# A nanobody against a YCII-related domain

The surface this nanobody covers, on a YCII-related domain-containing protein from Aspergillus, has two parts. One is a helix bearing lysine and arginine, and the other is a loop rich in glutamate and glycine. All structures and binding effects here are computed, not measured.

Target sequence: MSFYRLSRGVPTLPLAKASLPRGVASPRHVGKRSMATANSKKKEFLCILPDKPDALNLRKQVRPAHLEDIKPLVASGRVVAGGAMVERHPEEGEGVPFKGSMMIYTGESIEDVRETLMKDIYAKSGVWDLEKAQIIPFISAIREQLSKR

Starting nanobody: QVQLVESGGGSVQAGGSLRLSCAASGSTSSINIMGWFRQAPGKEREGVAALRTSDGRTYYADSVKGRFTVSLDNAKNTVYLQMNSLKPEDTALYYCAATNLGYTLSNDPLDYDYWGQGTQVTVSA

Computed backbone of the complex, before any changes:
């Protein structure tokens, strides 16, 4: 399956291509489909999701809805990390200068992950600049909990 | 979902003191910053004080520094605003706010995801 926006210089519109998986996960065996889904690799995708230039206040206004959109994805393991990208680390008393999101989604393919992220209020409301989004197959090596020290 | 409930508002003469409370409930483990905002009639909502829950660091608006103190009781998930040496210009509806986005103490109301309904503070001359 080709990566439309990342490594291949895909223009602003999706190029050919691609879903492609074989139909090996045939649904004729629902129980086996569930086992095949549990048997599928946990493929992770690092997503760099820049905001549109004038989206700062809109992002802040819809952020509560974004947090609600993320909850079921975290619970199901479809999102395993996430955070905000900023223009700079703000000083105390300054507003947060958001410039985008970093997310690690799980999914079967780049197309699967794109479908998931497009349901987010940040995508639907035009906070994220989807033409500049990068969806990169990713293998986690180290990831610690936010309950940090 | 996080709910915030303010209490402790009331009327006091100038020079007096009040202590506001904000009890947080729901998914409170994700809250990184709690803050106090106020809105006087005809004015924009303004930041008063904020506290980072992880290390207790605080921020105060210049207009209240030295008079107001924000603190946290982790066991009760409750943030307090101790207001001393109150002035008539402190009269406002005081709101508690919270966010899970939070390594810095923002004064921008748009950086806060959850809001209480407000508690009235009235300071008479």
């Amino acid at each position: 399956m080709s990566f439309y926006r990342l490594s291949r210089g895909v223009p602003t519109l999706p190029l050919a291509k691609a879903s492609l998986p074989r139909g090996v996960a045939s649904p004729r065996h629902v129980g086996k489909r569930s086992m095949a889904t549990a048997n599928s690799k946990k493929k992770e995708f690092l997503c760099i999701l820049p905001d549109k230039p004038d989206a700062l206040n809109l992002r802040k206004q819809v952020r509560p809805a974004h947090l609600e959109d993320i909850k079921p994805l975290v619970a199901s393991g479809r999102v395993v990390a996430g955070g905000a990208m900023v223009e700079r680390h703000p000083e105390e008393g300054e507003g947060v200068p958001f410039k985008g999101s970093m997310m690690i989604y799980t999914g079967e393919s780049i197309e699967d992950v794109r479908e998931t992220l497009m349901k987010d209020i940040y995508a639907k409301s035009g906070v994220w600049d989807l033409e500049k989004a990068q969806i990169i197959p990713f293998i986690s090596a180290i990831r610690e909990q936010l309950s940090k020290r | 979902q996080v709910q915030l409930v303010e209490s402790g508002g009331g009327s006091v003469q100038a020079g007096g003191s009040l202590r506001l409370s904000c009890a947080a409930s729901g998914s409170t483990s994700s809250i990184n910053i709690m803050g106090w905002f106020r809105q006087a009639p005809g004015k924009e909502r303004e930041g008063v004080a904020a506290l980072r829950t992880s290390d207790g660091r605080t921020y105060y608006a210049d207009s209240v520094k030295g008079r107001f103190t924000v603190s946290l009781d982790n066991a009760k998930n409750t943030v307090y605003l101790q207001m001393n040496s109150l002035k008539p210009e402190d009269t406002a509806l005081y709101y508690c706010a919270a966010t899970n986005l939070g390594y810095t103490l923002s004064n921008d109301p748009l950086d806060y995801d959850y809001w209480g309904q407000g508690t009235q503070v009235t300071v008479s001359a």

Numbering is sequential along each chain and follows no antibody scheme. Each candidate is made from, and compared with, the baseline, meaning the best design so far.

## CDR3 beside the target helix

The first substitution, L101E, replaces a binder leucine that rests against target R63 and F98. Predicted affinity rises, and this candidate becomes the baseline. E101 lies against target R63 and L67, while binder T104 gains a hydrogen bond to the backbone of target E94. A carboxylate probably suits the nearby arginine, although no salt bridge appears in this model.

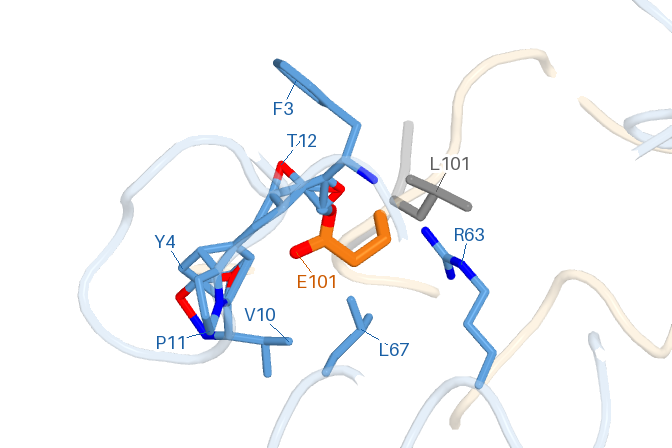
L101E, with the old side chain in gray overlaid on the new pose, the new one in orange, and target residues including R63 and L67 in blue. Only one of the repeated predictions is pictured each time, with dashes for its possible hydrogen bonds; the discussion ignores those that don't recur across predictions.

T99S removes a methyl group from a binder threonine with no steady target contact. The calculation disfavors it, so the baseline stands. S99 makes no lasting contact either, but the hydrogen bond to the target E94 backbone passes from binder T104 to S106, suggesting an indirect effect on CDR3 shape.

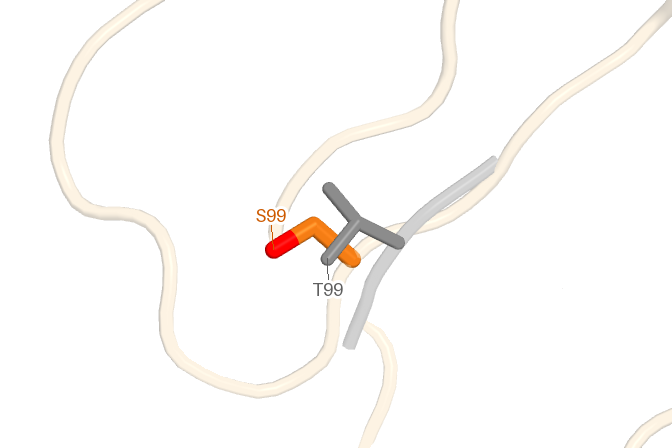
T99S, with no target residue near enough to draw.

## CDR2 at the acidic loop

Binder Y59 lies against target E92 and G93, and Y59R exchanges its ring for a flexible, positive side chain. This candidate is predicted to bind far worse and is dropped. It cannot be placed reliably on the target, so its contacts are unknown. Charge complementary to E92 apparently cannot replace the ring.

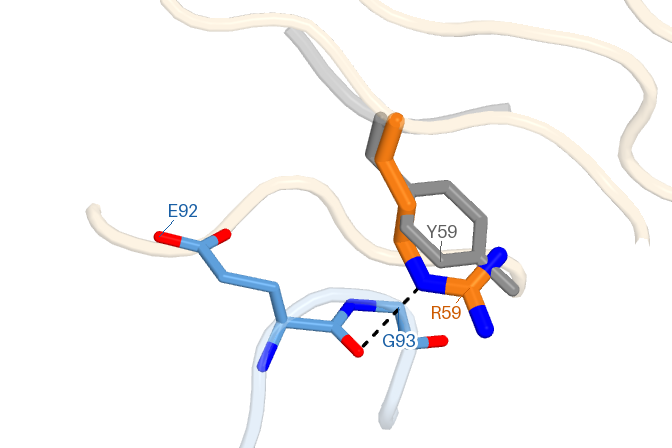
Y59R beside target E92 and G93.

## CDR3 across helix and loop

The next candidate combines T99S with D113Y. In the baseline, binder T99 has no stable target partner and D113 only grazes target P64. The pair is predicted to boost binding, and both substitutions join the baseline. Y113 hydrogen-bonds to target R63 and lies against R63 and P64, while binder E101 now forms a salt bridge with R63. Because T99S alone is unfavorable, the gain likely depends on the tyrosine covering the helix, though the two may cooperate.

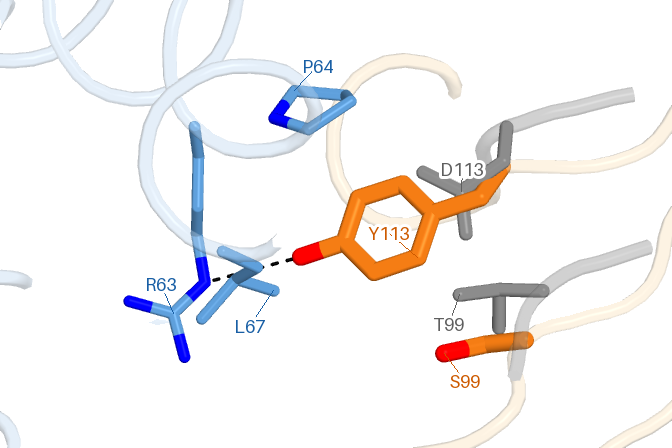
D113Y and T99S, with target R63, P64 and L67.

T104V swaps a hydroxyl for a methyl on a binder residue touching target P90. Predicted affinity falls, and threonine stays. Valine reaches both P90 and V96 of the target, but target E92 loses its salt bridge with binder R52 and its hydrogen bond with the binder L105 backbone. The added nonpolar contact seems not to repay those losses.

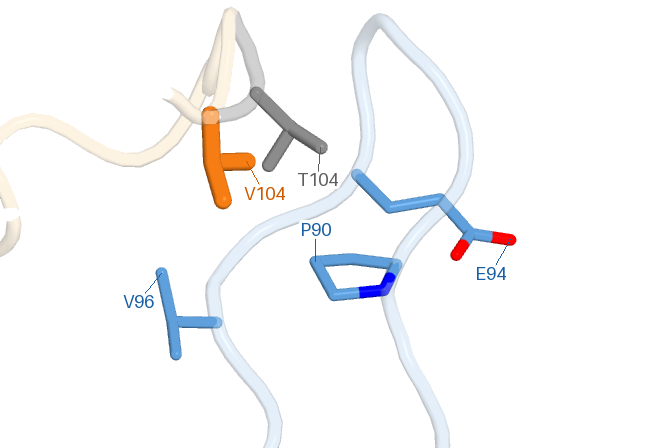
T104V overlaid on the new pose, with target P90, E94 and V96.

D111S shortens and neutralizes a binder aspartate that sits against target K60 and V96, forming a salt bridge with the former and a hydrogen bond to the latter's backbone. It is computed to be strongly unfavorable and is not kept. No dependable complex emerges, plausibly because serine lacks the charge and reach to link helix and loop.

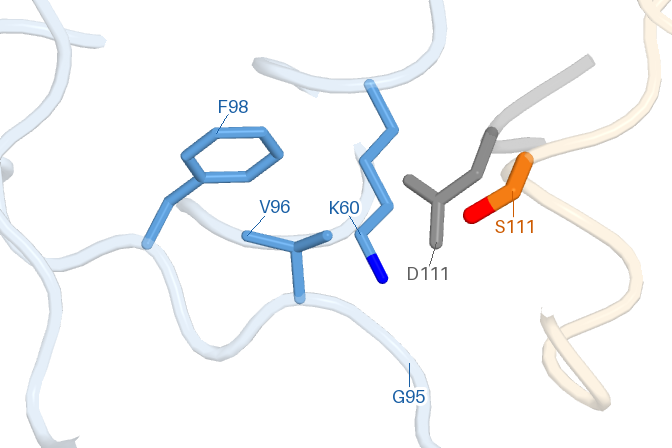
D111S near target K60, G95, V96 and F98.

## Around target E92, G93 and R63

Y59P puts proline in place of the binder ring lying on target E92 and G93. Predicted affinity falls steeply, leaving the baseline unchanged. Proline touches E92 but not G93, and the binder L105 backbone loses its hydrogen bond to E92. A smaller surface and a constrained backbone may both contribute.

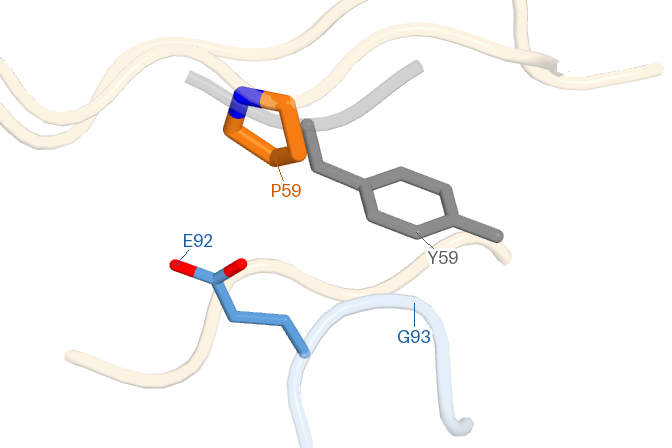
Y59P with target E92 and G93.

Binder L105 leans on target E92 and hydrogen-bonds through its backbone to E92 and to the G93 backbone. Its substitution by lysine, L105K, is predicted to diminish binding greatly, so leucine remains. The calculation finds no trustworthy binding arrangement. Leucine may help hold its own backbone in position, which would explain why the side chain matters to main-chain bonds.

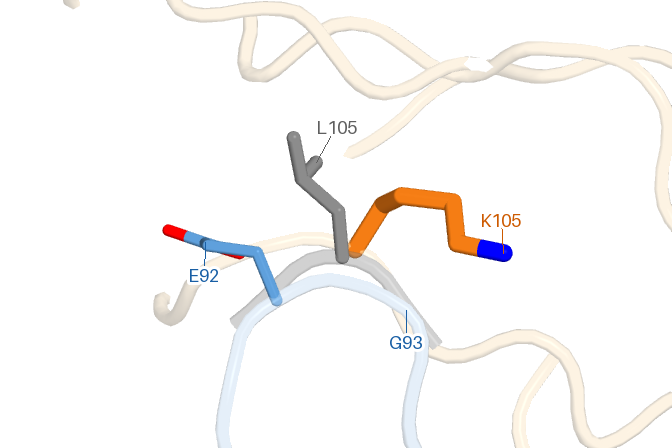
L105K laid onto the baseline pose, beside target E92 and G93.

Y113Q replaces the binder tyrosine that hydrogen-bonds to target R63 and covers R63 and P64. The calculation strongly disfavors it, and tyrosine is retained. Glutamine merely brushes R63, and binder R52 and L105 lose their polar links to target E92. The broad ring may steady the interface well beyond its own neighbors.

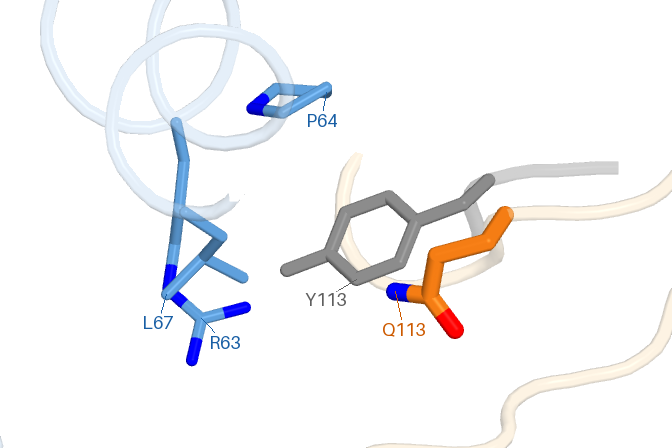
Y113Q facing target R63, P64 and L67.

L105N and Y113P together alter the binder leucine at target E92 and G93 and the tyrosine at target R63 and P64. This candidate is predicted to bind much worse and is set aside. Its position on the target is uncertain. Each substitution removes a useful-looking contact surface, but their effects cannot be separated.

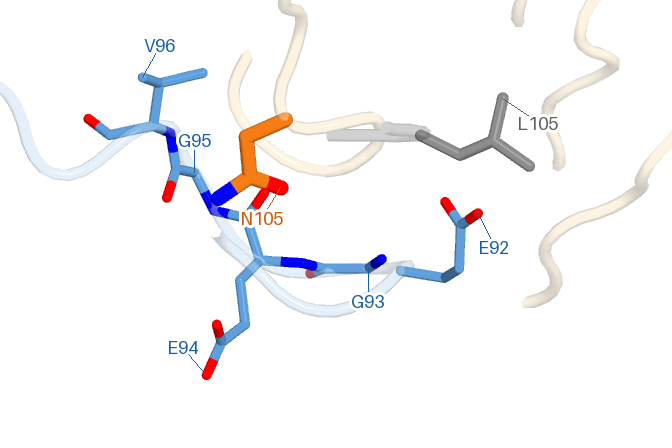
L105N laid onto the baseline pose, with the target loop from E92 to V96.

E101V trades the binder glutamate that forms a salt bridge with target R63 for a branched, nonpolar residue. It is computed to be unfavorable, so glutamate stays. Valine touches target L67, the nanobody shifts, and the polar links from binder R52 and L105 to target E92 disappear. With glutamate preferred over both leucine and valine, negative charge is the likely advantage here.

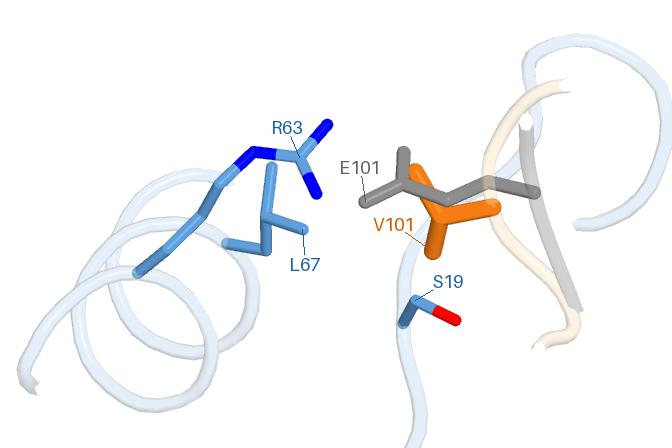
E101V overlaid on the new pose, with target S19, R63 and L67.

Y59Q places an amide where the binder ring meets target E92 and G93. Predicted affinity falls sharply, and the baseline holds. Glutamine still touches both residues, so the contacts do not explain the result. Considered alongside arginine and proline, it suggests that tyrosine's flat, rigid shape matters.

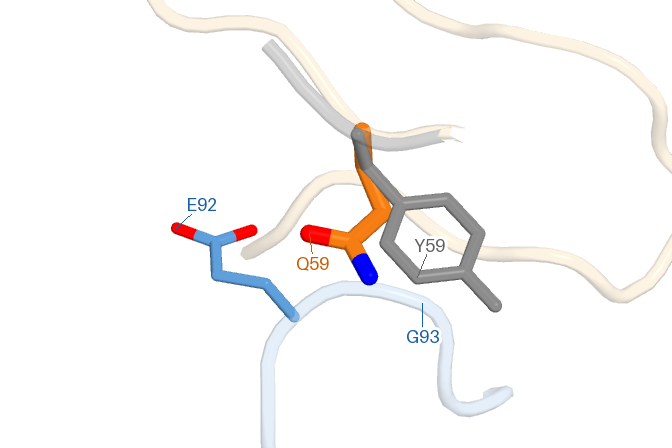
Y59Q next to target E92 and G93.

## The length of the target loop, and K60

N107G and D111N come as a pair. Binder N107 contacts target G93 and E94 and hydrogen-bonds to the G93 and G95 backbones, while binder D111 links target K60 and V96. The pair is predicted to diminish binding severely and is discarded. No reliable placement is found. Losing the amide at 107, the charge at 111, or both could be responsible.

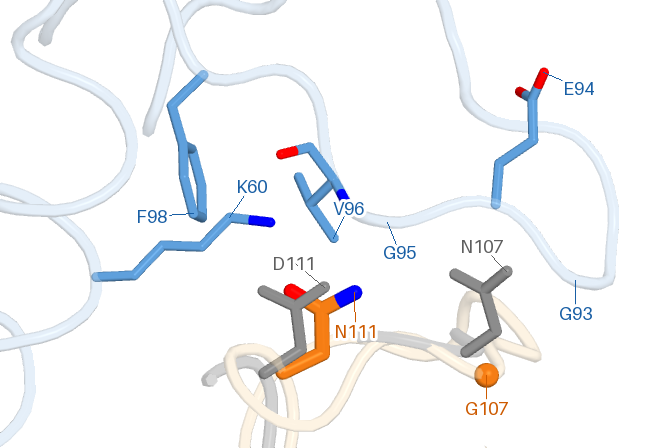
N107G and D111N laid onto the baseline pose, with target residues including K60, G93, G95 and V96.

Y103K replaces a binder tyrosine that hydrogen-bonds to target H89 and rests on H89 and P90. The candidate is predicted to bind worse and is not carried forward. Lysine finds no steady partner, and the binder L105 backbone loses its hydrogen bond to target E92. An aromatic ring probably fits these cyclic side chains better than a flexible cation does.

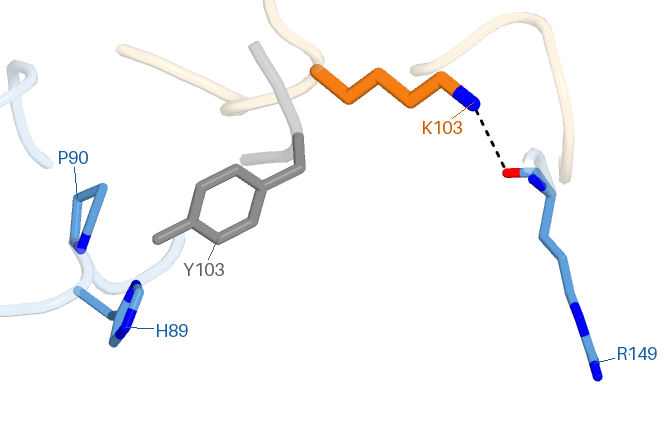
Y103K with target H89, P90 and R149.

R52Q and L105D change the binder arginine paired with target E92 and the leucine that engages target E92 and G93. Predicted affinity falls, and neither is kept. Q52 only skims E92, and D105 makes faint contact with target G93, E94 and G95. The nanobody shifts, taking its Y59 off the loop while its T104 gains a backbone hydrogen bond with target E94. Making the binder more negative beside an acidic loop is a plausible cause, though neither substitution is tested alone.

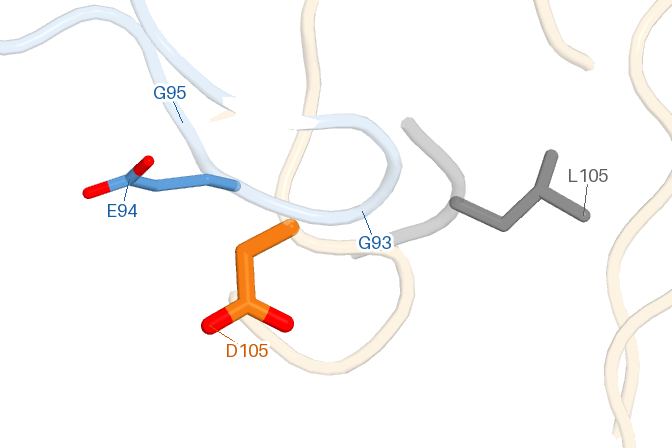
L105D overlaid on the new pose, with target G93, E94 and G95.

D111G removes the binder side chain that joins target K60 to the V96 backbone. It is heavily disfavored by the calculation, and aspartate remains. The model gives no credible bound arrangement. As with serine, the missing carboxylate is the likely reason, and glycine may also loosen CDR3.

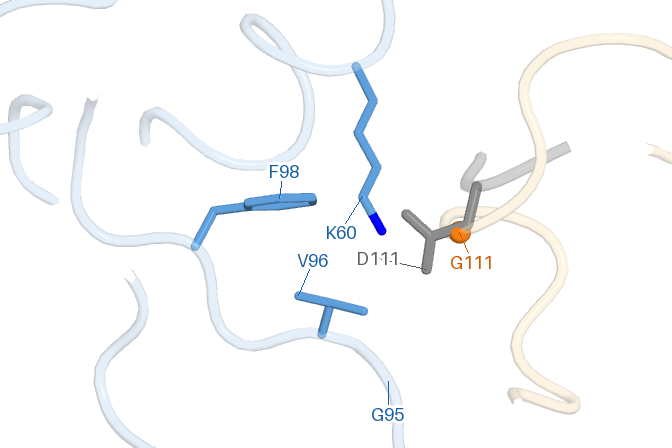
D111G near target K60, G95, V96 and F98.

## The base of CDR3

N100S shortens a binder asparagine that has no persistent target contact in the baseline. The substitution is predicted to boost binding and is kept. Serine has no steady target partner either, so direct contacts do not explain the gain. An effect on CDR3 conformation is possible.

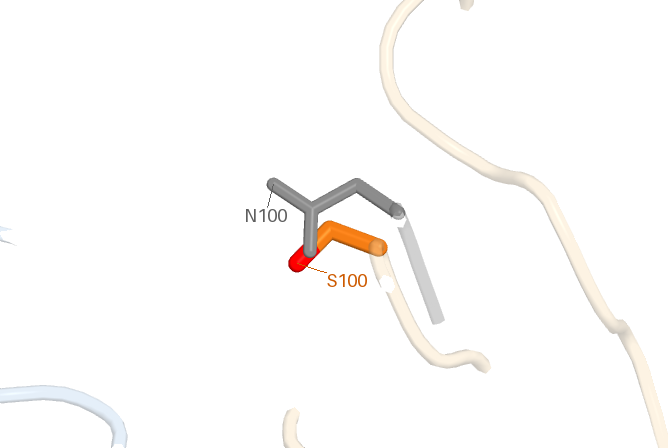
N100S, with no target residue close enough to show.

## The whole interface

The best design overall carries T99S, N100S, L101E and D113Y. It is predicted to bind far better than the starting nanobody, and its interface is modelled with confidence.

Final nanobody: QVQLVESGGGSVQAGGSLRLSCAASGSTSSINIMGWFRQAPGKEREGVAALRTSDGRTYYADSVKGRFTVSLDNAKNTVYLQMNSLKPEDTALYYCAASSEGYTLSNDPLDYYYWGQGTQVTVSA

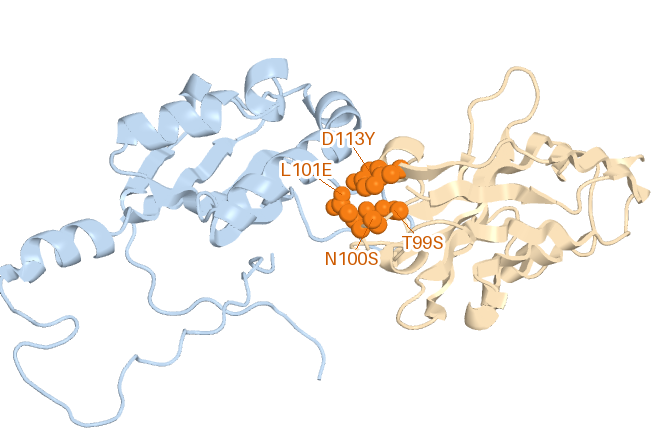
The final complex, with the target in pale blue, the binder in pale orange, and side chains that differ from the start as orange spheres.

Along the target helix, the predictions favor acidic side chains facing the basic ones. Binder E101 pairs with target R63, and binder D111 pairs with target K60 while bonding to the V96 backbone. Binder D108 and L110 also meet K60, though neither is varied. A tyrosine is favored at binder position 113, where it rests on target P64 in the final model.

Along the target's acidic loop, the predictions favor close fit and backbone hydrogen bonds. Binder Y59 and L105 lie over target E92 and G93, with binder R52 supplying the countercharge. Polar binder residues T104 and N107 bond to the loop backbone. Tyrosine is preferred to lysine at binder position 103, which ends up against target V96. Away from direct contact, serine is favored at binder position 100, whereas serine at 99 is supported only alongside Y113.

The calculations argue against removing the carboxylates at binder positions 101 and 111, giving up the rings at 59, 103 and 113, or replacing the hydroxyl at 104. They also caution against adding positive charge simply because the target loop is acidic: arginine at 59 and lysine at 103 or 105 are each predicted to diminish binding.